Designing a nanobody against flagellar FliJ

The starting design is a 117-residue nanobody (VHH) that sits against a helical surface of its target, the flagellar protein FliJ from an unclassified member of the Armatimonadota.

Target sequence: MAKFKFRLETVRKVRDRAREDAKREYLEAIARRVQAEAERDEIQKRLAAIASFPARDITDRFSQDAMILRLTDDVSSQETVISILLIEEDEARRAYLQARQDAEAIERLREKRHAEWLAEEDRLENLALDEWATQRRWA

Starting design: QVQLVESGGGLVQAGGSLRLSCAASGITSNIYGGAWYRQDPGKQRALVARITSKGYTVYDDSVKGRFTISRDNAKNTVHLQMNSLKPEDTAVYYCNAVFLELNRAYWGQGTQVTVSS

Predicted complex (target, then binder):
Amino acid sequence: MAKFKFRLETVRKVRDRAREDAKREYLEAIARRVQAEAERDEIQKRLAAIASFPARDITDRFSQDAMILRLTDDVSSQETVISILLIEEDEARRAYLQARQDAEAIERLREKRHAEWLAEEDRLENLALDEWATQRRWA
Amino acid sequence: QVQLVESGGGLVQAGGSLRLSCAASGITSNIYGGAWYRQDPGKQRALVARITSKGYTVYDDSVKGRFTISRDNAKNTVHLQMNSLKPEDTAVYYCNAVFLELNRAYWGQGTQVTVSS
């Protein structure tokens, strides 16, 4: 029996690989952003805890203020990290959506070609049956 | 200790060009994302341009078409090419860089850009 052959099968496989690669990059970008947000949140919790303790004397107050300043800078630094990771995530998302659309388009074309091939196989089979029936009528 | 060093600022006539450079020292990791900010007297720092690790850029509307941010991974530097300079561009310009391996962002000390009429 003849088998369906899709002329763009190599293109389809390349697009499937590109889709999977883009998906992996997108998921990795999400993970980096989520981790950075968790780290920012932990720093904020430490900042709130330190800010709630009363200083015992002037030396403790200087130490507390120094730590508050440092943790405040750490939060600001982490917000900048998060802002860059959000940009990278958005670009990875767009790349994945485009790769997914490209892969889906070629898959739809493959389905169309397969259906056309099946219809042609049915047409050829019916012509053979009609020719056999016509020949027997004259016999 | 990680330090960002800006260079390339100075005095230039309107219509002229300057190229700002920002180099990281005290670290071997590449700059993941870089940016240039400006600060006017009595104001907060404002974003001028940003570039990501994959080269995507964002510009303030006032500098689009005149300024170009770029990066050189081999030299671990970020640059701002400033063309068609106007007196309104006069400010202190600061480099800001993110290092993903350190999970931190750093600021430079700033470089003065002055554009005369």

Every structure and outcome here is a computed view of the interface, and none comes from an experiment. Residues are numbered sequentially along each chain, not by an antibody scheme.

The middle of the site is a largely nonpolar patch formed by target T80, V81, I84, L85 and I87. Binder V98, in CDR3, rests on target T80, V81 and I84. Binder R50, in CDR2, also lies against I84, and binder Y32, in CDR1, covers target I84, L85 and E88.

Acidic residues flank this patch. On one side, binder T52, S53 and K54 hydrogen-bond to target E88, while K54 also forms a salt bridge with target E25 and binder Y56 leans on target E91. On the other, binder N103 hydrogen-bonds to target E39 and Q78, binder R104 pairs with target D73 and D74, and binder A105 meets target S77 and T80. Each variant is made from the best design so far and compared with it.

1. T52W, in CDR2, is predicted to impair binding severely. The threonine fits against target I87 and E88 and hydrogen-bonds to E88. With tryptophan, the nanobody has no reliable placement on the target, so its new contacts cannot be read. The large indole probably cannot fit where a small polar side chain sat, and T52 stays.

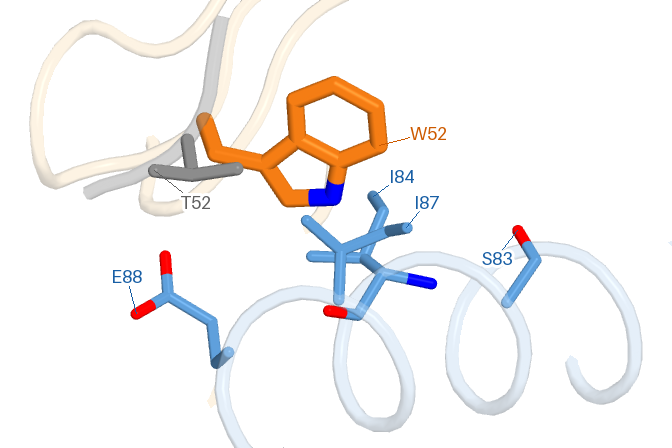
Binder mutation T52W near target S83, I84, I87 and E88, with the old side chain in gray, the new one in orange and target residues in blue. Each close-up shows one of several predicted models, with close polar atoms joined by dashes; the text goes by what most predictions agree on, which may be fewer bonds.

2. Y32Q, in CDR1, impairs predicted binding. The tyrosine spreads over target I84, L85 and E88, whereas glutamine finds no lasting partner. Binder T52 also loses its hydrogen bond to target E88, and binder K54 its salt bridge with target E25. A flexible amide seems a poor substitute for a broad ring over nonpolar side chains, so the tyrosine is kept.

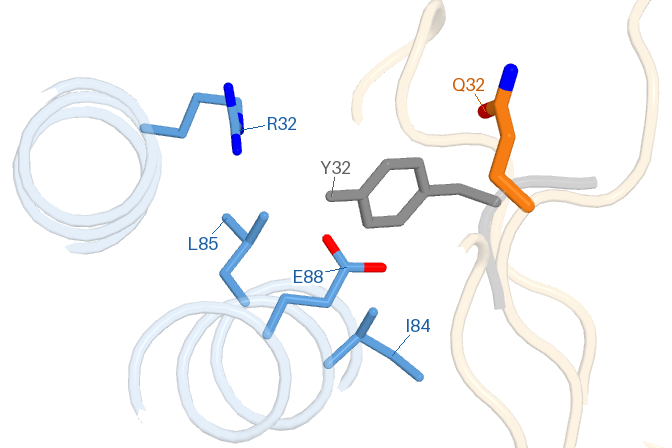
Binder mutation Y32Q with target R32, I84, L85 and E88.

3. N103G, in CDR3, leaves predicted binding about the same. The asparagine's hydrogen bonds to target E39 and Q78 disappear, and glycine only grazes target S77, Q78 and V81. Binder A105 also stops packing against S77. The lost hydrogen bonds may be worth little on balance, as is common when water can satisfy the same groups. The mutation is not carried forward.

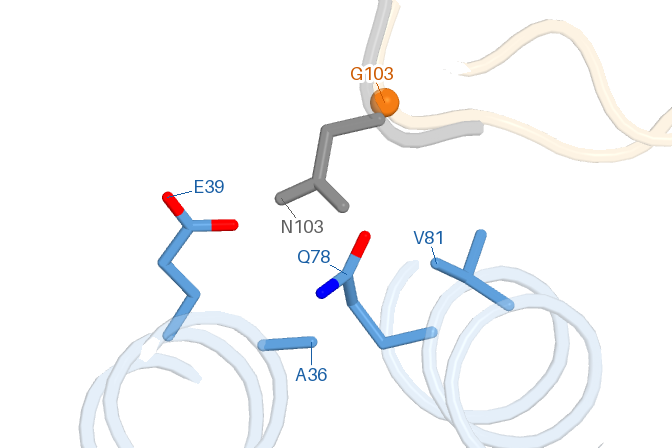
Binder mutation N103G beside target A36, E39, Q78 and V81.

4. With G33E, in CDR1, binding is predicted to be greatly impaired. The glycine lies just within reach of target I84, and the glutamate variant yields no trustworthy arrangement of the complex. A likely reason is that it forces both bulk and charge into a narrow space beside a nonpolar side chain. The starting design remains the best so far.

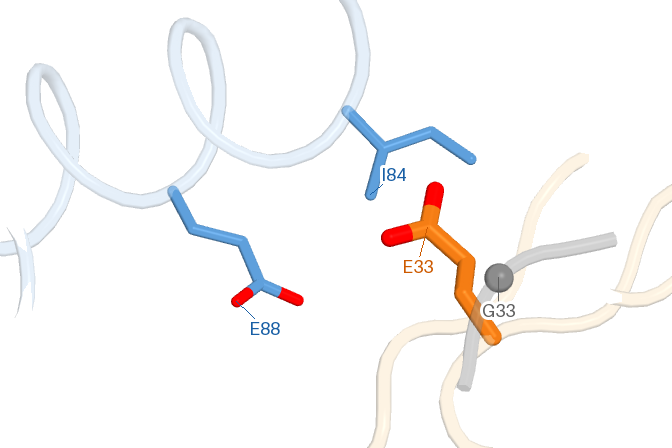
Binder mutation G33E with target I84 and E88.

5. V98I, in CDR3, is predicted to impair binding. Valine nestles among target T80, V81 and I84, but with isoleucine the nanobody can no longer be positioned with confidence. The two side chains are chemically alike and differ by one methylene group, which suggests that this spot has little spare room. V98 is retained.

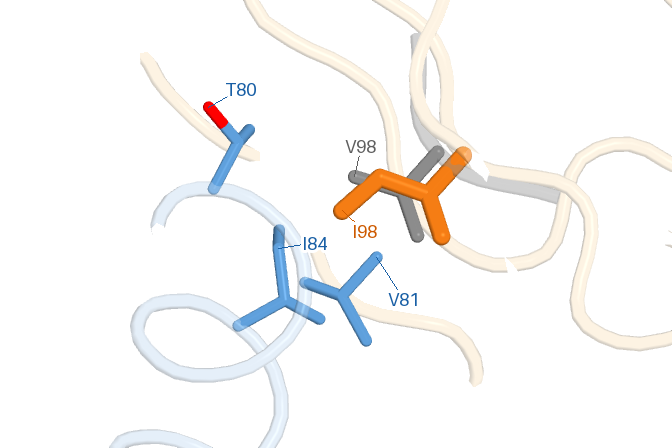
Binder mutation V98I among target T80, V81 and I84.

6. R50L, in CDR2, is predicted to improve binding. Both side chains lie against target I84, but leucine does so without bringing a charge to the nonpolar patch, which may explain the gain. Contacts shift elsewhere too. Binder Y32 gains a hydrogen bond to target E88, and the framework joins in, with binder Y37 hydrogen-bonding to target T80 and binder R45 forming a salt bridge with target D73. In exchange, Y32 leaves target L85, binder T52 loses its hydrogen bond to E88, and binder K54 loses its salt bridge with target E25. This variant becomes the best design so far.

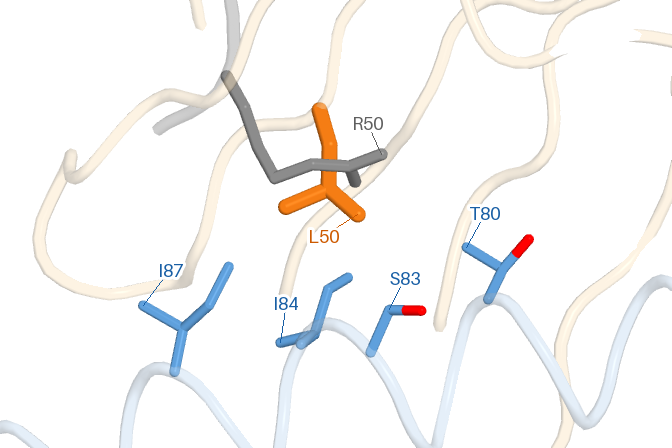
Binder mutation R50L facing target T80, S83, I84 and I87.

7. Y56R, also in CDR2, improves predicted binding. The tyrosine simply rests on target E91. Arginine keeps that contact, adds a salt bridge with the same glutamate and reaches target I87. A positive charge plausibly suits this acidic edge better than it suited position 50, over the nonpolar middle. Y56R is carried forward with R50L.

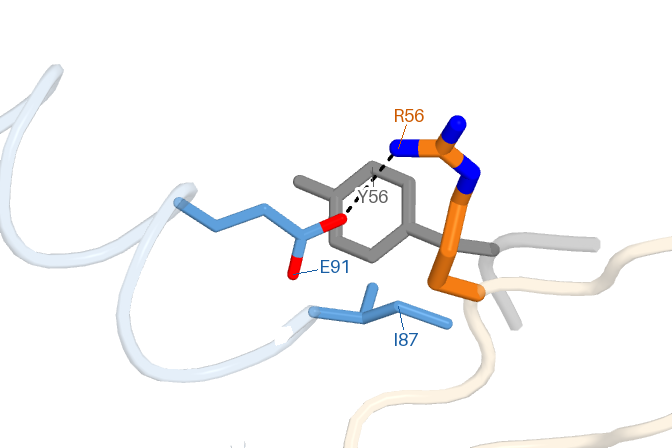
Binder mutation Y56R with target I87 and E91.

8. For A105G, in CDR3, the prediction is improved binding. Alanine touches target S77 and hydrogen-bonds to it through the backbone, and glycine keeps only the hydrogen bond. Around it, binder V98 gains packing on target T80, binder Y106 makes a backbone hydrogen bond to S77, and binder W107 trades a hydrogen bond to S77 for packing against it. Binder R56 loses contact with target I87, and binder N96 its hydrogen bond to T80. Removing the methyl group may let this stretch of backbone settle closer to the helix. The best design so far now carries R50L, Y56R and A105G.

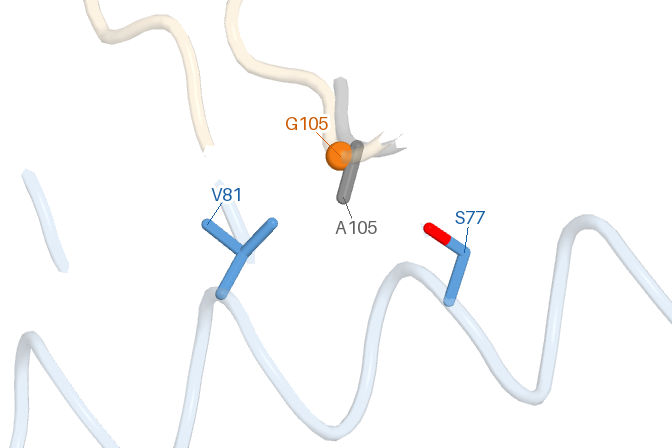
Binder mutation A105G next to target S77 and V81.

9. G105Y, at the same position, is predicted to impair binding sharply. The ring lies on target D74, S77 and Q78, but the backbone hydrogen bond to S77 is gone. Binder Y32, V98 and L100 lose their packing on target L85, T80 and R32, respectively. New contacts from binder V58, N96 and W107, to target I87, T80 and S77 in turn, do not make up the difference. Taken with the alanine result, this suggests that a side chain here obstructs a close fit. Glycine stays.

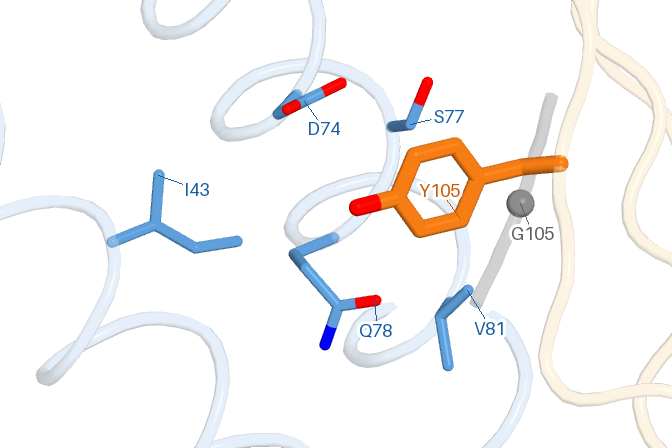
Binder mutation G105Y with target I43, D74, S77, Q78 and V81.

10. V98D, in CDR3, strongly impairs predicted binding. Where valine touches target T80, V81 and I84, aspartate reaches only V81. Binder Y32 also comes off target I84 and L85 and hydrogen-bonds to target R32, while binder L50 picks up target I87. A carboxylate is costly to remove from water, and this nonpolar patch probably offers it little in return. The mutation is dropped.

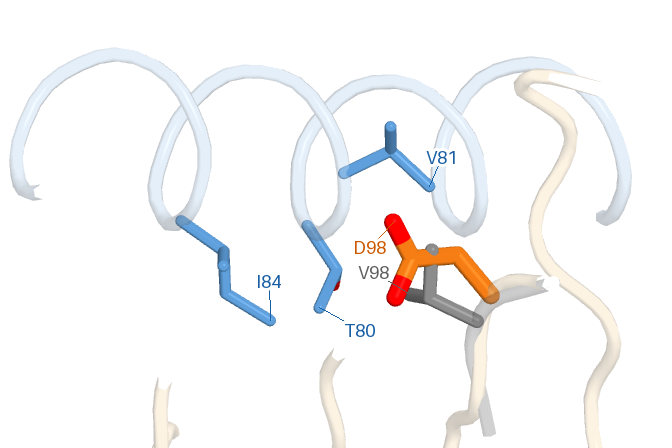
Binder mutation V98D with target T80, V81 and I84.

11. With V98P, binding is predicted to be impaired. Proline keeps the valine's contacts with target V81 and I84 but loses target T80. Its ring also restricts the backbone, which may contribute. Since isoleucine and proline both fall short, the position appears to need valine's shape as well as its nonpolar character, and V98 remains.

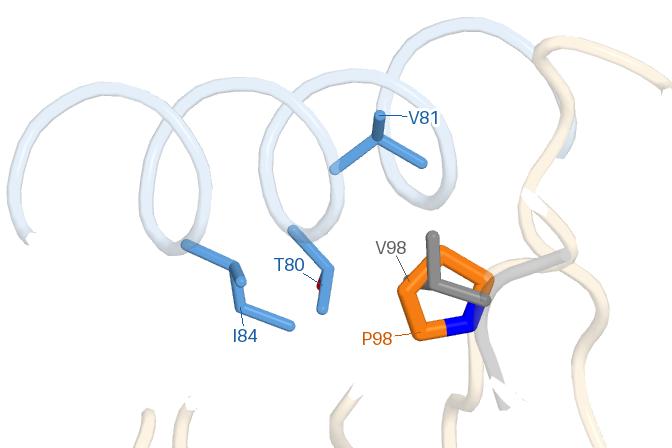
Binder mutation V98P beside target T80, V81 and I84.

12. V58I, in CDR2, makes no appreciable difference to predicted binding. Valine only brushes target I87, and the longer isoleucine packs against it. The added contact brings no clear benefit, perhaps because it lies at the margin of the patch. The best design so far keeps V58.

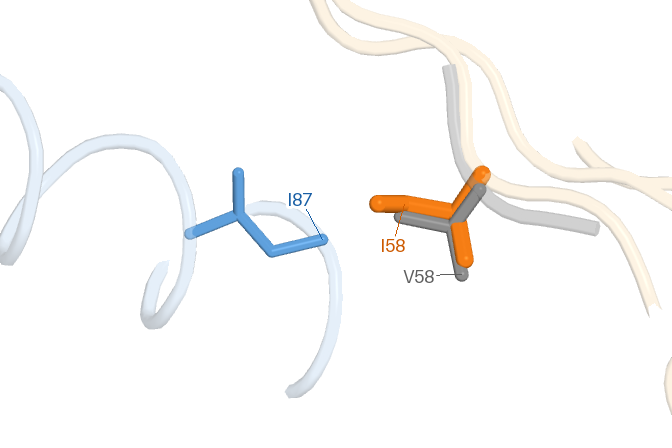
Binder mutation V58I with target I87.

13. After S53N, in CDR2, predicted binding is essentially unchanged. Serine hydrogen-bonds to target E88 through both its side chain and its backbone. Asparagine retains the backbone bond, and binder R56 regains contact with target I87. Either the hydroxyl matters little or its loss is offset. The serine is left in place.

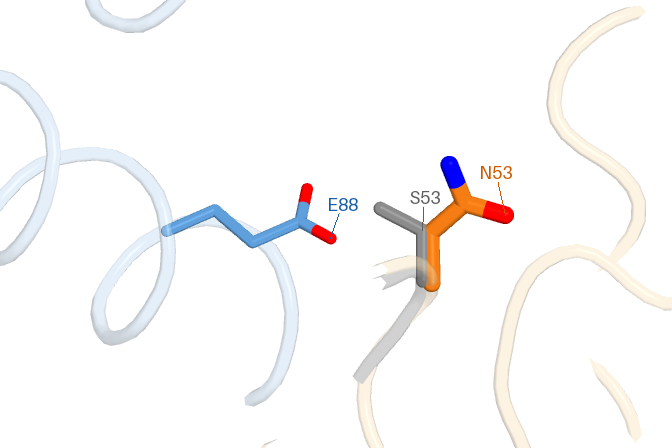
Binder mutation S53N next to target E88.

14. L100A, in CDR3, is predicted to impair binding. Leucine lies against target R32, while alanine makes no consistent contact. Binder V98 also loses its packing on target T80, and binder N103 its backbone hydrogen bond to target Q78, although binder V58 gains contact with target I87. Arginine has a long aliphatic stem, and a leucine resting against it may help hold the rest of CDR3 in position. L100 is kept.

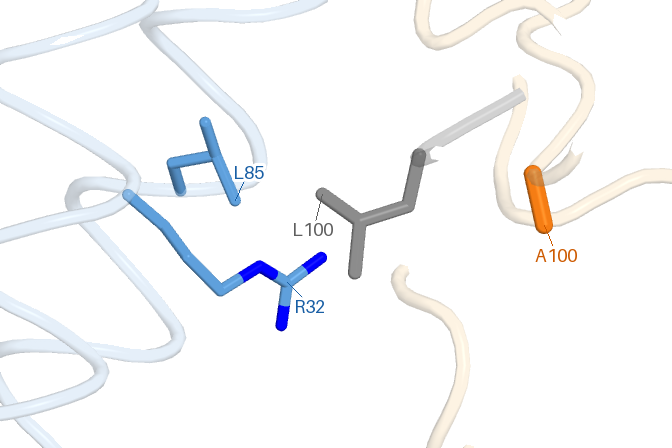
Binder mutation L100A with target R32 and L85.

15. K54N, in CDR2, is predicted to have little effect on binding. In the best design so far, the lysine makes only glancing contact with target E25 and E88. Asparagine instead hydrogen-bonds to target E91. This looks like an even exchange of modest polar contacts at the rim, and it is not adopted.

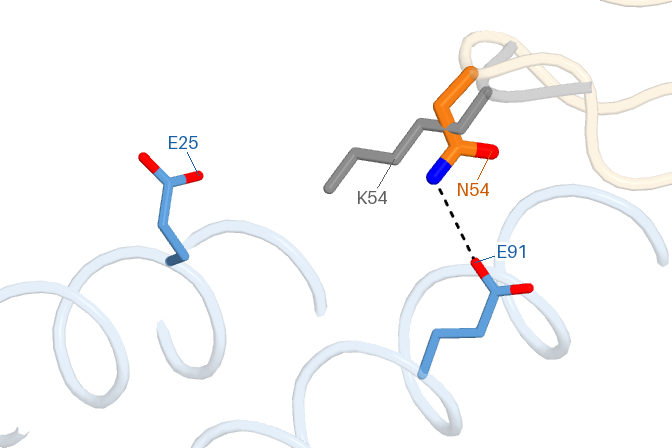
Binder mutation K54N near target E25 and E91.

16. G33N, in CDR1, impairs predicted binding. Asparagine packs against target I84, which glycine hardly reaches, but its neighbor, binder Y32, loses its packing on target I84 and L85 and its hydrogen bond to target E88. Binder L50, V58 and N96 gain contacts with target S83, I87 and T80, respectively, without compensating. Since glutamate also fares poorly here, the likely lesson is that position 33 has little room for a side chain, charged or not. G33 stays.

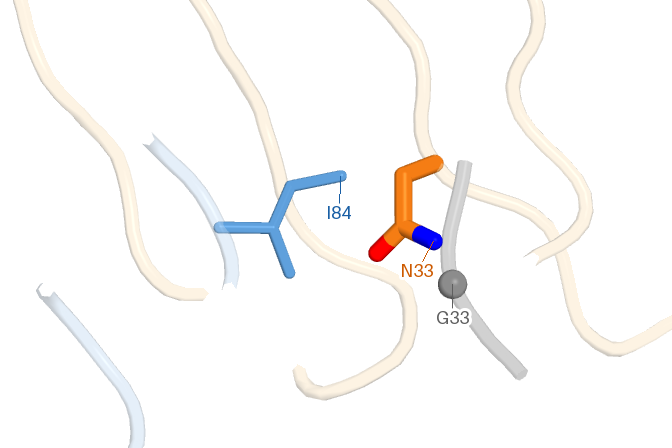
Binder mutation G33N with target I84.

The best design overall is variant 8, which combines R50L, Y56R and A105G. It is predicted to bind far better than the starting design, and its modelled interface is of moderate confidence.

Final design: QVQLVESGGGLVQAGGSLRLSCAASGITSNIYGGAWYRQDPGKQRALVALITSKGRTVYDDSVKGRFTISRDNAKNTVHLQMNSLKPEDTAVYYCNAVFLELNRGYWGQGTQVTVSS

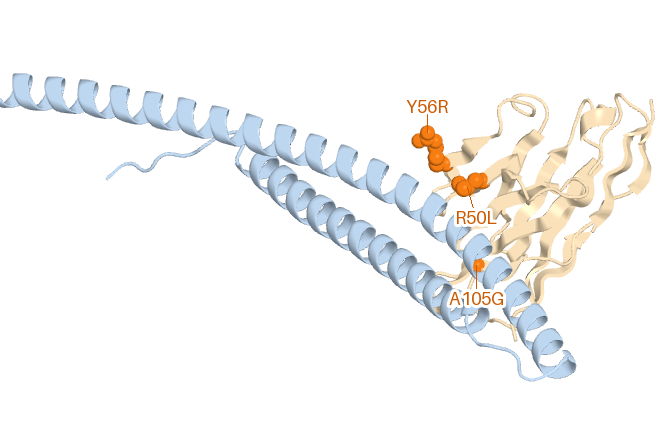
The whole final complex, with the target in pale blue, the binder in pale orange and the side chains that differ from the start as orange spheres.

Against this face of FliJ, the predictions favor a binder that covers the patch around target T80, V81, I84 and L85 with closely fitting, uncharged side chains. On the binder, that means an aromatic ring at 32, leucine at 50 and valine at 98, supported by a small threonine at 52 and a leucine at 100 that reaches target R32. Glycine is preferred at binder positions 33 and 105, apparently leaving room for Y32 to lie on the patch and for the CDR3 backbone to hydrogen-bond to target S77.

Positive charge is favored at the acidic edge, where binder R56 pairs with target E91. Binder R45 likewise pairs with target D73, and binder R104 with target E39 and D74, though no variant tests these arginines. Binder positions 53, 54, 58 and 103 each tolerate the substitution tried, with no predicted gain. The changes to avoid are charge over the nonpolar middle, added bulk at 33, 52 or 105, a different shape at 98, and loss of the packing supplied by Y32 or L100.